Side-chain swaps in a nanobody against the copper chaperone CopZ

The target was the copper chaperone CopZ: MKQQFSIEGMSCNHCAARVEETVSALDGVQKVKVNLKKANGTVKFDETKVQSEKICQAINGLGYKAEVI

The starting nanobody, numbered sequentially along its chain, was: QVQLVESGGGLVQAGGSLRLSCAASGRTDSIKATGWFRQAPGKEREFVAAIRARYGYPYYADSVKGRFTISRDNAKNTVYLQMNSLKPEDTAVYYCAAVDSPKFKISREEYYKYWGQGTQVTVSS

Modelled complex:
């Protein structure tokens, strides 16, 4: 499954890398690409192992605001 | 190249608390994440919690979220698991484990290269 997320609060390239590394460690996440300038991210994942809610929770836990688009 | 030693296990009554420690030695700069797994008698070993080295970001199994807190003291190369509101179903041998590769899944034990000997936690009703 492939899903786009809006991600508010990222201010630098380190923020994007931080989101990518954190989400990539979740079991079921296959690919993560964060676009700092567009304030969004695309995640490819196995929906039988991880849900979009858990991906949002991980990003929110870093202090950003994530929503499914 | 990395040695992990757990401590802090024991017998505690339901509702009680314990703090487990995992002291790392050797090539500790290679560690990317440190975590805890547990195995109850007759069950498969399961993920409990882990913390990434780079950002200190914690991950928790759903069964322990809100009750357990993982933390790290970098000066001591030690990871702690604070276990509150303990239940009899938390009874298990708790193992500390570490990942030294750059790509991994935090809750999958096959990515953890180094393992401690385990410490017994027993929660009585």
């Amino acid at each position: 499954m492939k899903q786009q997320f809006s991600i508010e609060g990222m201010s630098c390239n380190h923020c994007a890398a931080r989101v990518e590394e954190t989400v990539s460690a979740l079991d079921g996440v296959q690919k993560v690409k964060v676009n700092l300038k567009k304030a969004n991210g695309t995640v490819k994942f196995d929906e039988t192992k991880v849900q979009s809610e858990k991906i949002c929770q991980a990003i929110n836990g870093l202090g950003y605001k994530a929503e499914v688009i | 190249q990395v040695q992990l030693v757990e401590s802090g296990g024991g017998l505690v009554q339901a509702g009680g608390s314990l703090r487990l420690s995992c002291a790392a030695s050797g090539r500790t700069d290679s560690i990317k994440a440190t975590g805890w797994f547990r195995q109850a008698p007759g069950k498969e070993r399961e993920f409990v919690a882990a913390i990434r080295a780079r950002y200190g970001y914690p991950y928790y199994a759903d069964s322990v979220k809100g009750r357990f807190t993982i933390s790290r003291d970098n000066a001591k190369n030690t990871v702690y698991l604070q276990m509150n509101s303990l239940k009899p179903e938390d009874t298990a041998v708790y193992y500390c484990a570490a990942v030294d590769s750059p790509k991994f899944k935090i809750s999958r034990e096959e990515y953890y290269k180094y393992w401690g000997q385990g410490t017994q936690v027993t929660v009585s009703s």

All structures and binding outcomes described here came from computation, and none was measured.

The first design carried the swap R52I in CDR2 and outperformed the starting nanobody in silico. R52 had lain against E21, in a helix of the target, and formed a salt bridge with it. Isoleucine gave up the salt bridge but kept the packing, and the binder's F104 gained contact with target A25. The charge pair was evidently dispensable, perhaps because a compact, branched side chain fitted the space better. This design became the parent sequence.

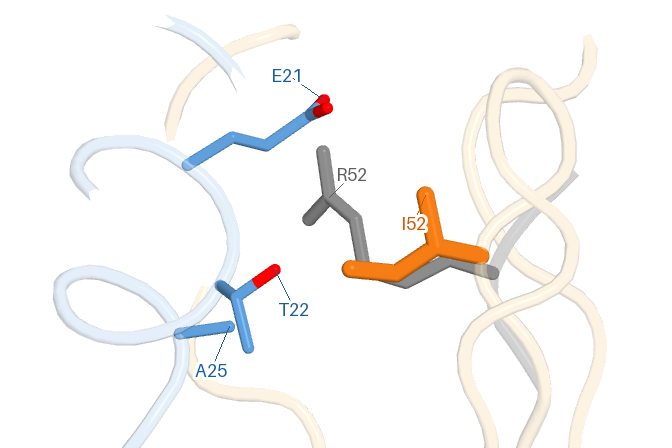
R52I is shown beside target E21, T22 and A25, with the old side chain in gray, the new one in orange and target residues in blue. Each close-up shows one of several predicted models, with close polar atoms joined by dashes; a bond that most other predictions lack is treated as absent in the text.

Y59G, also in CDR2, was predicted to destabilize the complex severely. The tyrosine had hydrogen-bonded to the backbone of target T22 and rested against T22 and L26. Glycine, having no side chain, made no lasting contact. The binder's Y57 also lost its hydrogen bond to the backbone of target A58, suggesting that the damage spread along the loop. Y59 was retained.

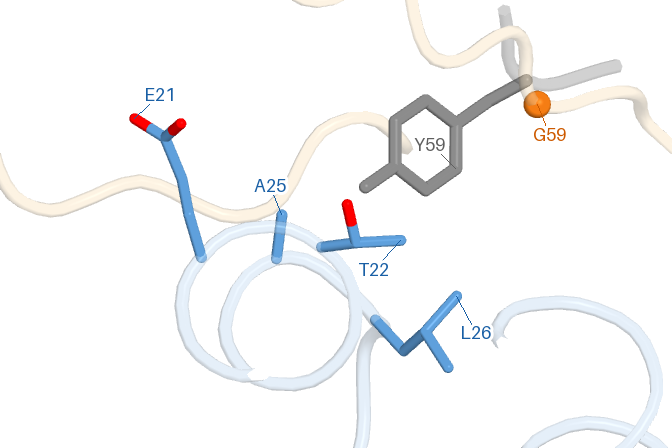
Y59G is shown with target E21, T22, A25 and L26.

In CDR3, I106W underperformed the parent sequence in silico. I106 had touched target A25 and formed a backbone-to-backbone hydrogen bond with it. Tryptophan preserved both interactions, reached target L26 and bonded to the backbone of T22. However, the binder's Y59 lost its own bond to that backbone, so the large ring may have gained its contacts at a neighbor's expense. The swap was dropped.

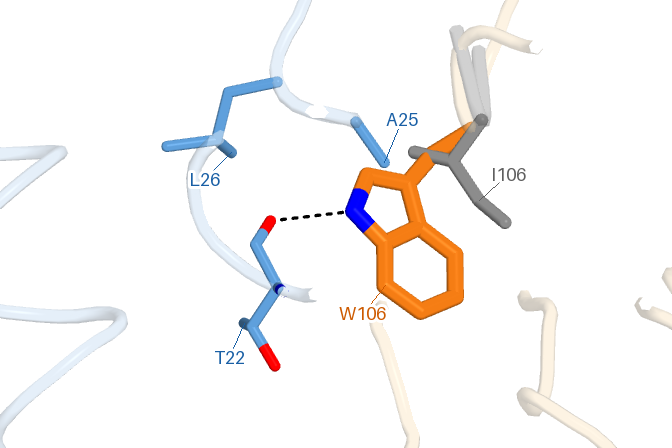
I106W is shown with target T22, A25 and L26.

The more conservative I106L was also predicted to be harmful. Leucine made the same contacts with target A25, but in CDR2, I52 drew away from target E21, and Y57 lost its hold on target G61 and its bond to A58. Leucine branches one carbon farther from the backbone than isoleucine, which may have altered how the nanobody sat. Isoleucine stayed.

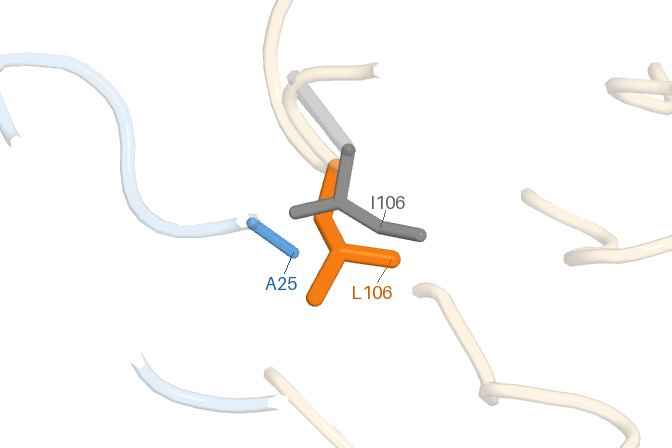
I106L is shown with target A25.

With Y59H, the design fell far below the parent sequence in silico. Histidine only grazed target T22 and L26, and the hydrogen bond to the T22 backbone was gone. Although aromatic and capable of hydrogen bonding, it is shorter than tyrosine and probably could not span the gap. It was not kept.

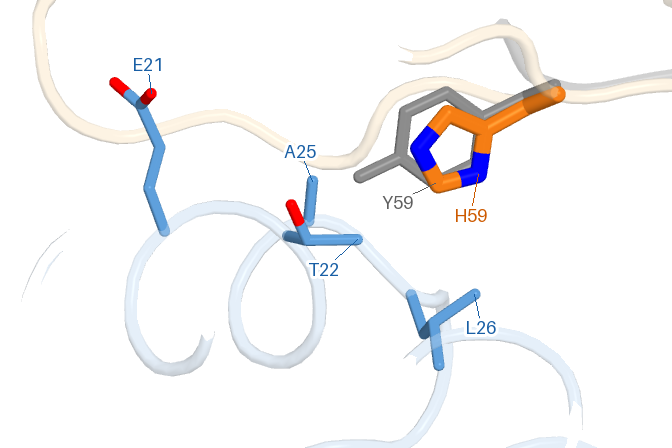
Y59H is shown with target E21, T22, A25 and L26.

Y59S was predicted to be very harmful and was likewise discarded. The modelled placement was too uncertain for new contacts to be assigned. Serine offers a hydroxyl group, but it presumably lacked the reach and surface that tyrosine had brought to target T22 and L26.

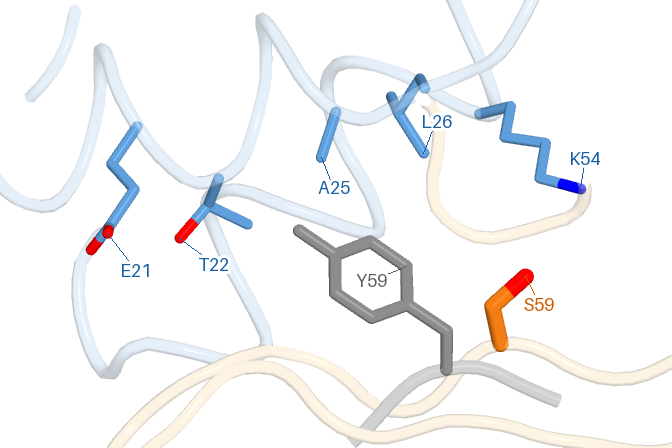
Y59S is shown with target E21, T22, A25, L26 and K54.

The CDR3 swap S107K was predicted to destabilize the complex greatly. Serine had merely brushed target D27. Lysine did not pair with that acidic residue and instead lay near target K54, as did the binder's K65 in this model. The binder's K105 also lost contact with D27. Repulsion between positive charges was a plausible cause, and the parent sequence kept its serine.

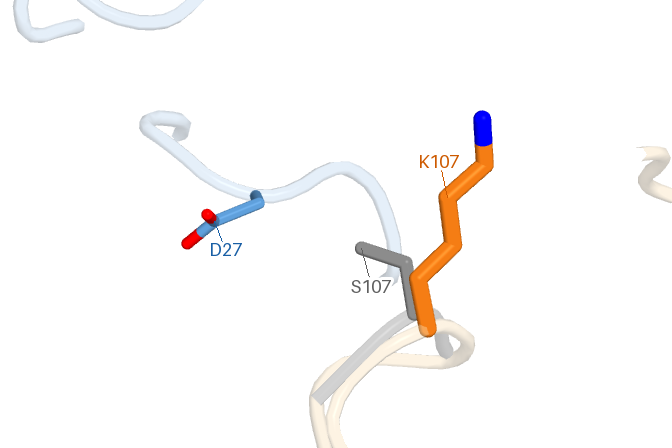
S107K is shown with target D27.

Y57F, in CDR2, outperformed the parent sequence in silico. Tyrosine had covered target T22, A58, G61 and L62 while hydrogen-bonding to the backbone of A58. Phenylalanine lost that bond but covered the same helical patch. The ring therefore seemed to be the useful part, although the contacts did not show why removing the hydroxyl should help. The new parent sequence carried R52I and Y57F.

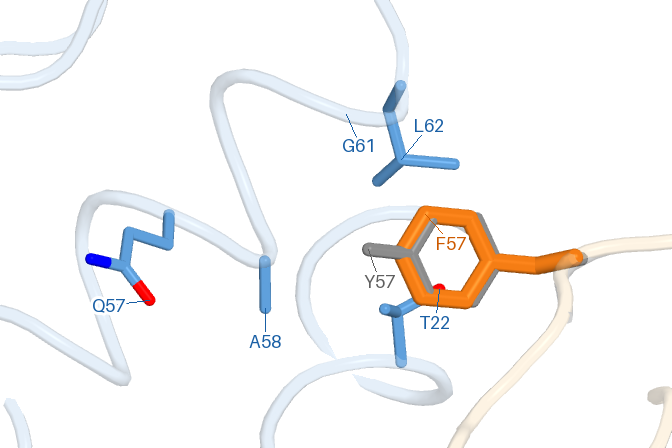
Y57F is shown with target T22, Q57, A58, G61 and L62.

The next design, with F104W in CDR3, was predicted to destabilize the complex. Both phenylalanine and tryptophan lay against target A25, so the larger ring found no new partner. The contacts did not explain the decline, and the swap was set aside.

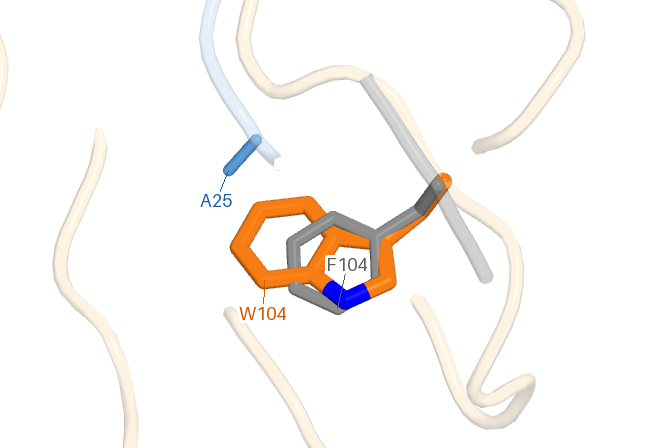
F104W is shown with target A25.

Y59D underperformed by a wide margin in silico. Aspartate formed a salt bridge with target K54 but gave up the tyrosine's bond to the T22 backbone and its contact with L26. Meanwhile the binder's F57 shifted from target G61 and L62 toward L26. Neither the salt bridge nor a new hydrogen bond from binder Y55 to target E21 made up the loss. Y59 remained, apparently needed for its combination of a ring and a far-reaching hydroxyl.

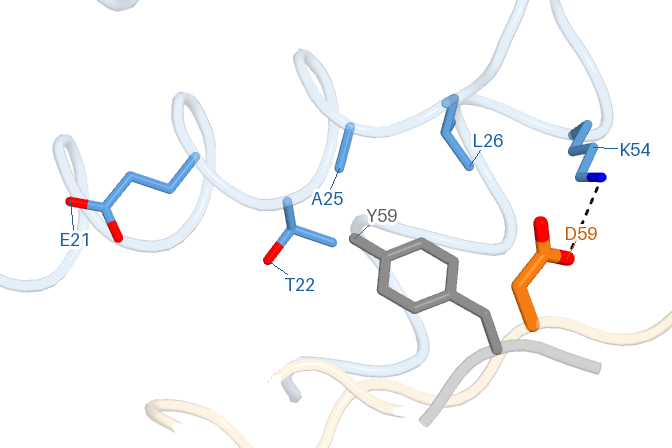
Y59D is shown with target E21, T22, A25, L26 and K54.

F104Y was predicted to be helpful. The ring stayed against target A25, and the added hydroxyl formed a hydrogen bond with target E21, as did the binder's Y55. A carboxylate is a good hydrogen-bond acceptor, so tyrosine probably gained by reaching it without disturbing the existing fit. F104Y joined R52I and Y57F in the parent sequence.

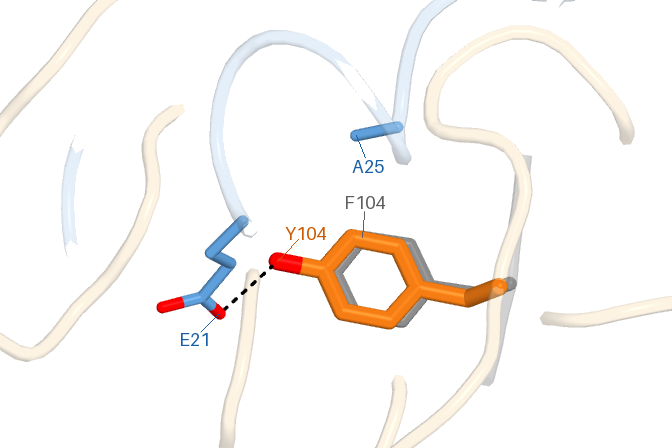
F104Y is shown with target E21 and A25.

A design with I106A underperformed this parent sequence in silico. Alanine kept the backbone hydrogen bond to target A25 but lost the packing against it. Although the binder's Y59 and K105 picked up contact with A25, Y55 lost its hydrogen bonds to target R18, E21 and T22. With larger, smaller and isomeric replacements all faring worse, the shape of isoleucine seemed to matter, and it was retained.

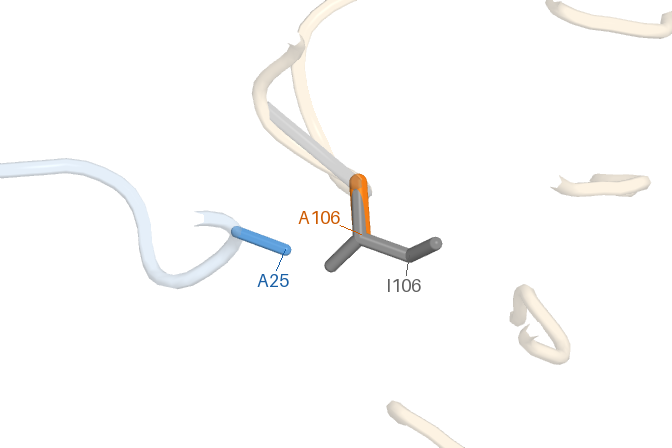
I106A is shown with target A25.

In CDR2, Y55L was predicted to be highly harmful. Y55 had nestled against target R18, E21 and L62, with hydrogen bonds to E21, T22 and the backbone of R18. Leucine still touched R18 and E21, but it no longer reached L62 and its side chain could form no hydrogen bonds. Hydrophobic bulk alone appeared insufficient on this polar stretch of helix, so the tyrosine stayed.

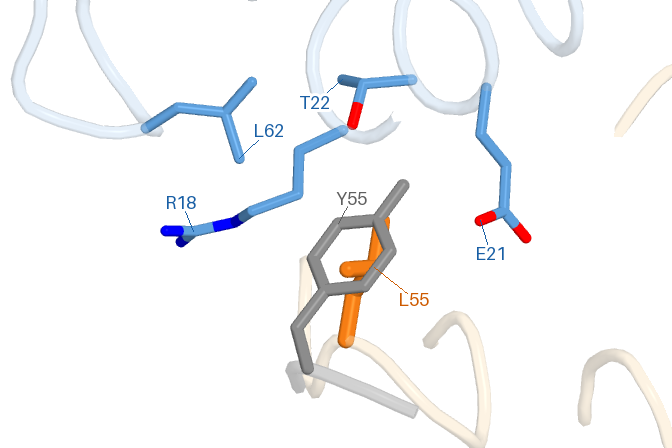
Y55L is shown with target R18, E21, T22 and L62.

The reversion F57Y was predicted to be harmless, performing about as well as the parent sequence. Tyrosine covered the same patch and restored the bond to the backbone of target A58, while binder Y55 lost its bond to target E21. These changes may have offset one another. The earlier advantage of phenylalanine thus did not recur with Y104 present, but F57 was kept because the reversion brought no gain.

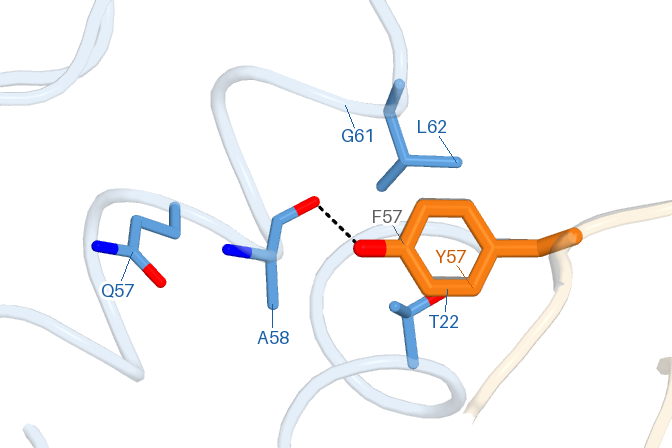
F57Y is shown with target T22, Q57, A58, G61 and L62.

K105V, in CDR3, neither outperformed nor underperformed appreciably in silico. Lysine had hydrogen-bonded to the backbone of target S24 and V29, whereas valine simply leaned against target D27. The lost bonds may have been worth little, since a flexible lysine gives up mobility and contact with water to form them. The parent sequence was unchanged.

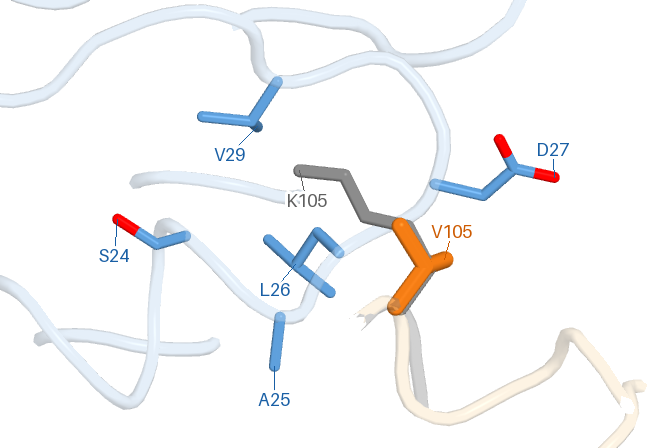
K105V is shown with target S24, A25, L26, D27 and V29.

F57G was predicted to destabilize the complex sharply and was rejected. Without the ring, contact with target T22, A58 and G61 vanished and only a faint touch on L62 remained. Binder Y55 also lost its hydrogen bonds to target E21 and the R18 backbone. Whereas a hydroxyl at binder position 57 was optional, the ring seemed both to cover a largely nonpolar patch and to support its neighbor.

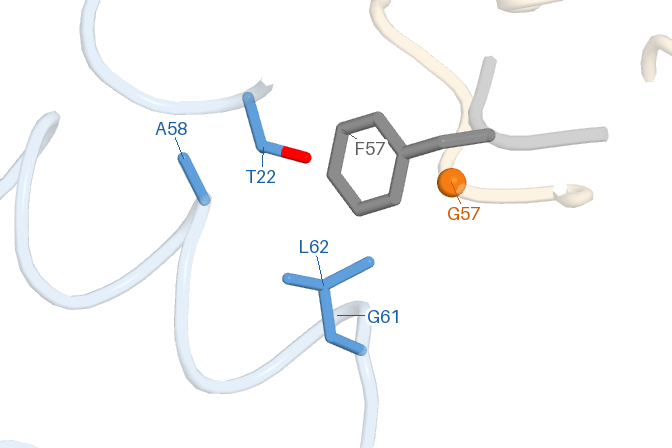
F57G is shown with target T22, A58, G61 and L62.

I52L underperformed the parent sequence in silico. Leucine contacted target E21 just as isoleucine had, but binder Y55 lost its hydrogen bonds to target R18, E21 and T22. The altered branching may have nudged that tyrosine out of place, suggesting that binder position 52 depended on shape as well as hydrophobicity. I52 was kept.

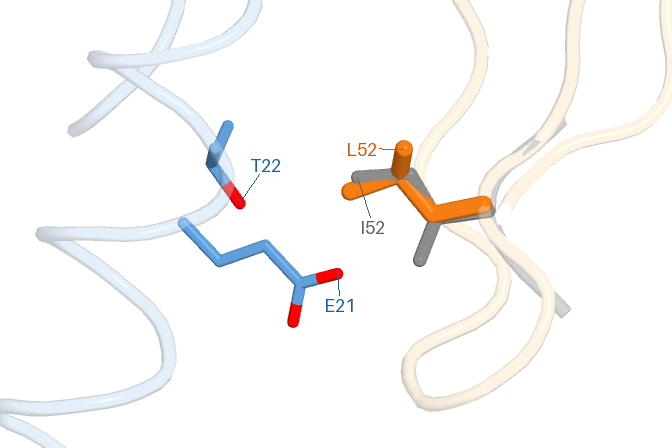
I52L is shown with target E21 and T22.

The best design overall combined R52I, Y57F and F104Y. It far outperformed the starting nanobody in silico, and its interface was predicted with confidence.

Its sequence was: QVQLVESGGGLVQAGGSLRLSCAASGRTDSIKATGWFRQAPGKEREFVAAIIARYGFPYYADSVKGRFTISRDNAKNTVYLQMNSLKPEDTAVYYCAAVDSPKYKISREEYYKYWGQGTQVTVSS

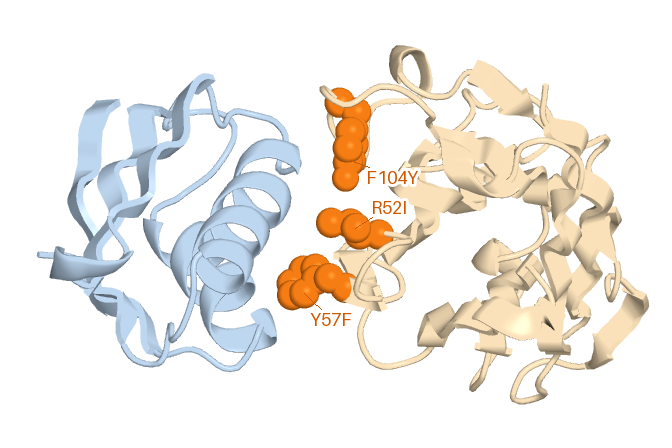
The whole final complex is shown with the target in pale blue, the binder in pale orange and the side chains that differ from the start as orange spheres.

For this face of CopZ, the predictions favored an interface built around aromatic side chains in CDR2. Binder position 55 called for tyrosine, bonding to target R18, E21 and T22. Position 59 called for tyrosine too, reaching the target's T22 backbone and L26. Position 57 needed a ring over target T22, A58, G61 and L62, with phenylalanine and tyrosine comparable in the final background. Isoleucine was preferred at position 52, beside target E21.

In CDR3, the predictions favored tyrosine at binder position 104, linking target A25 and E21, and isoleucine at 106, where both backbone and side chain engaged A25. Position 105 accepted lysine or valine. Binder R108 formed a salt bridge with target D27 while lying near the like charge of target K49, but its contribution was never tested.

The changes to avoid, according to the predictions, were replacing the CDR2 rings with smaller side chains, putting tryptophan at binder position 104 or 106, exchanging either interface isoleucine for leucine, trimming I106 to alanine, and placing lysine at 107 near target K54. Throughout, an added salt bridge or hydrogen bond did not ensure a predicted gain, and a close fit that left neighboring contacts intact appeared to matter more.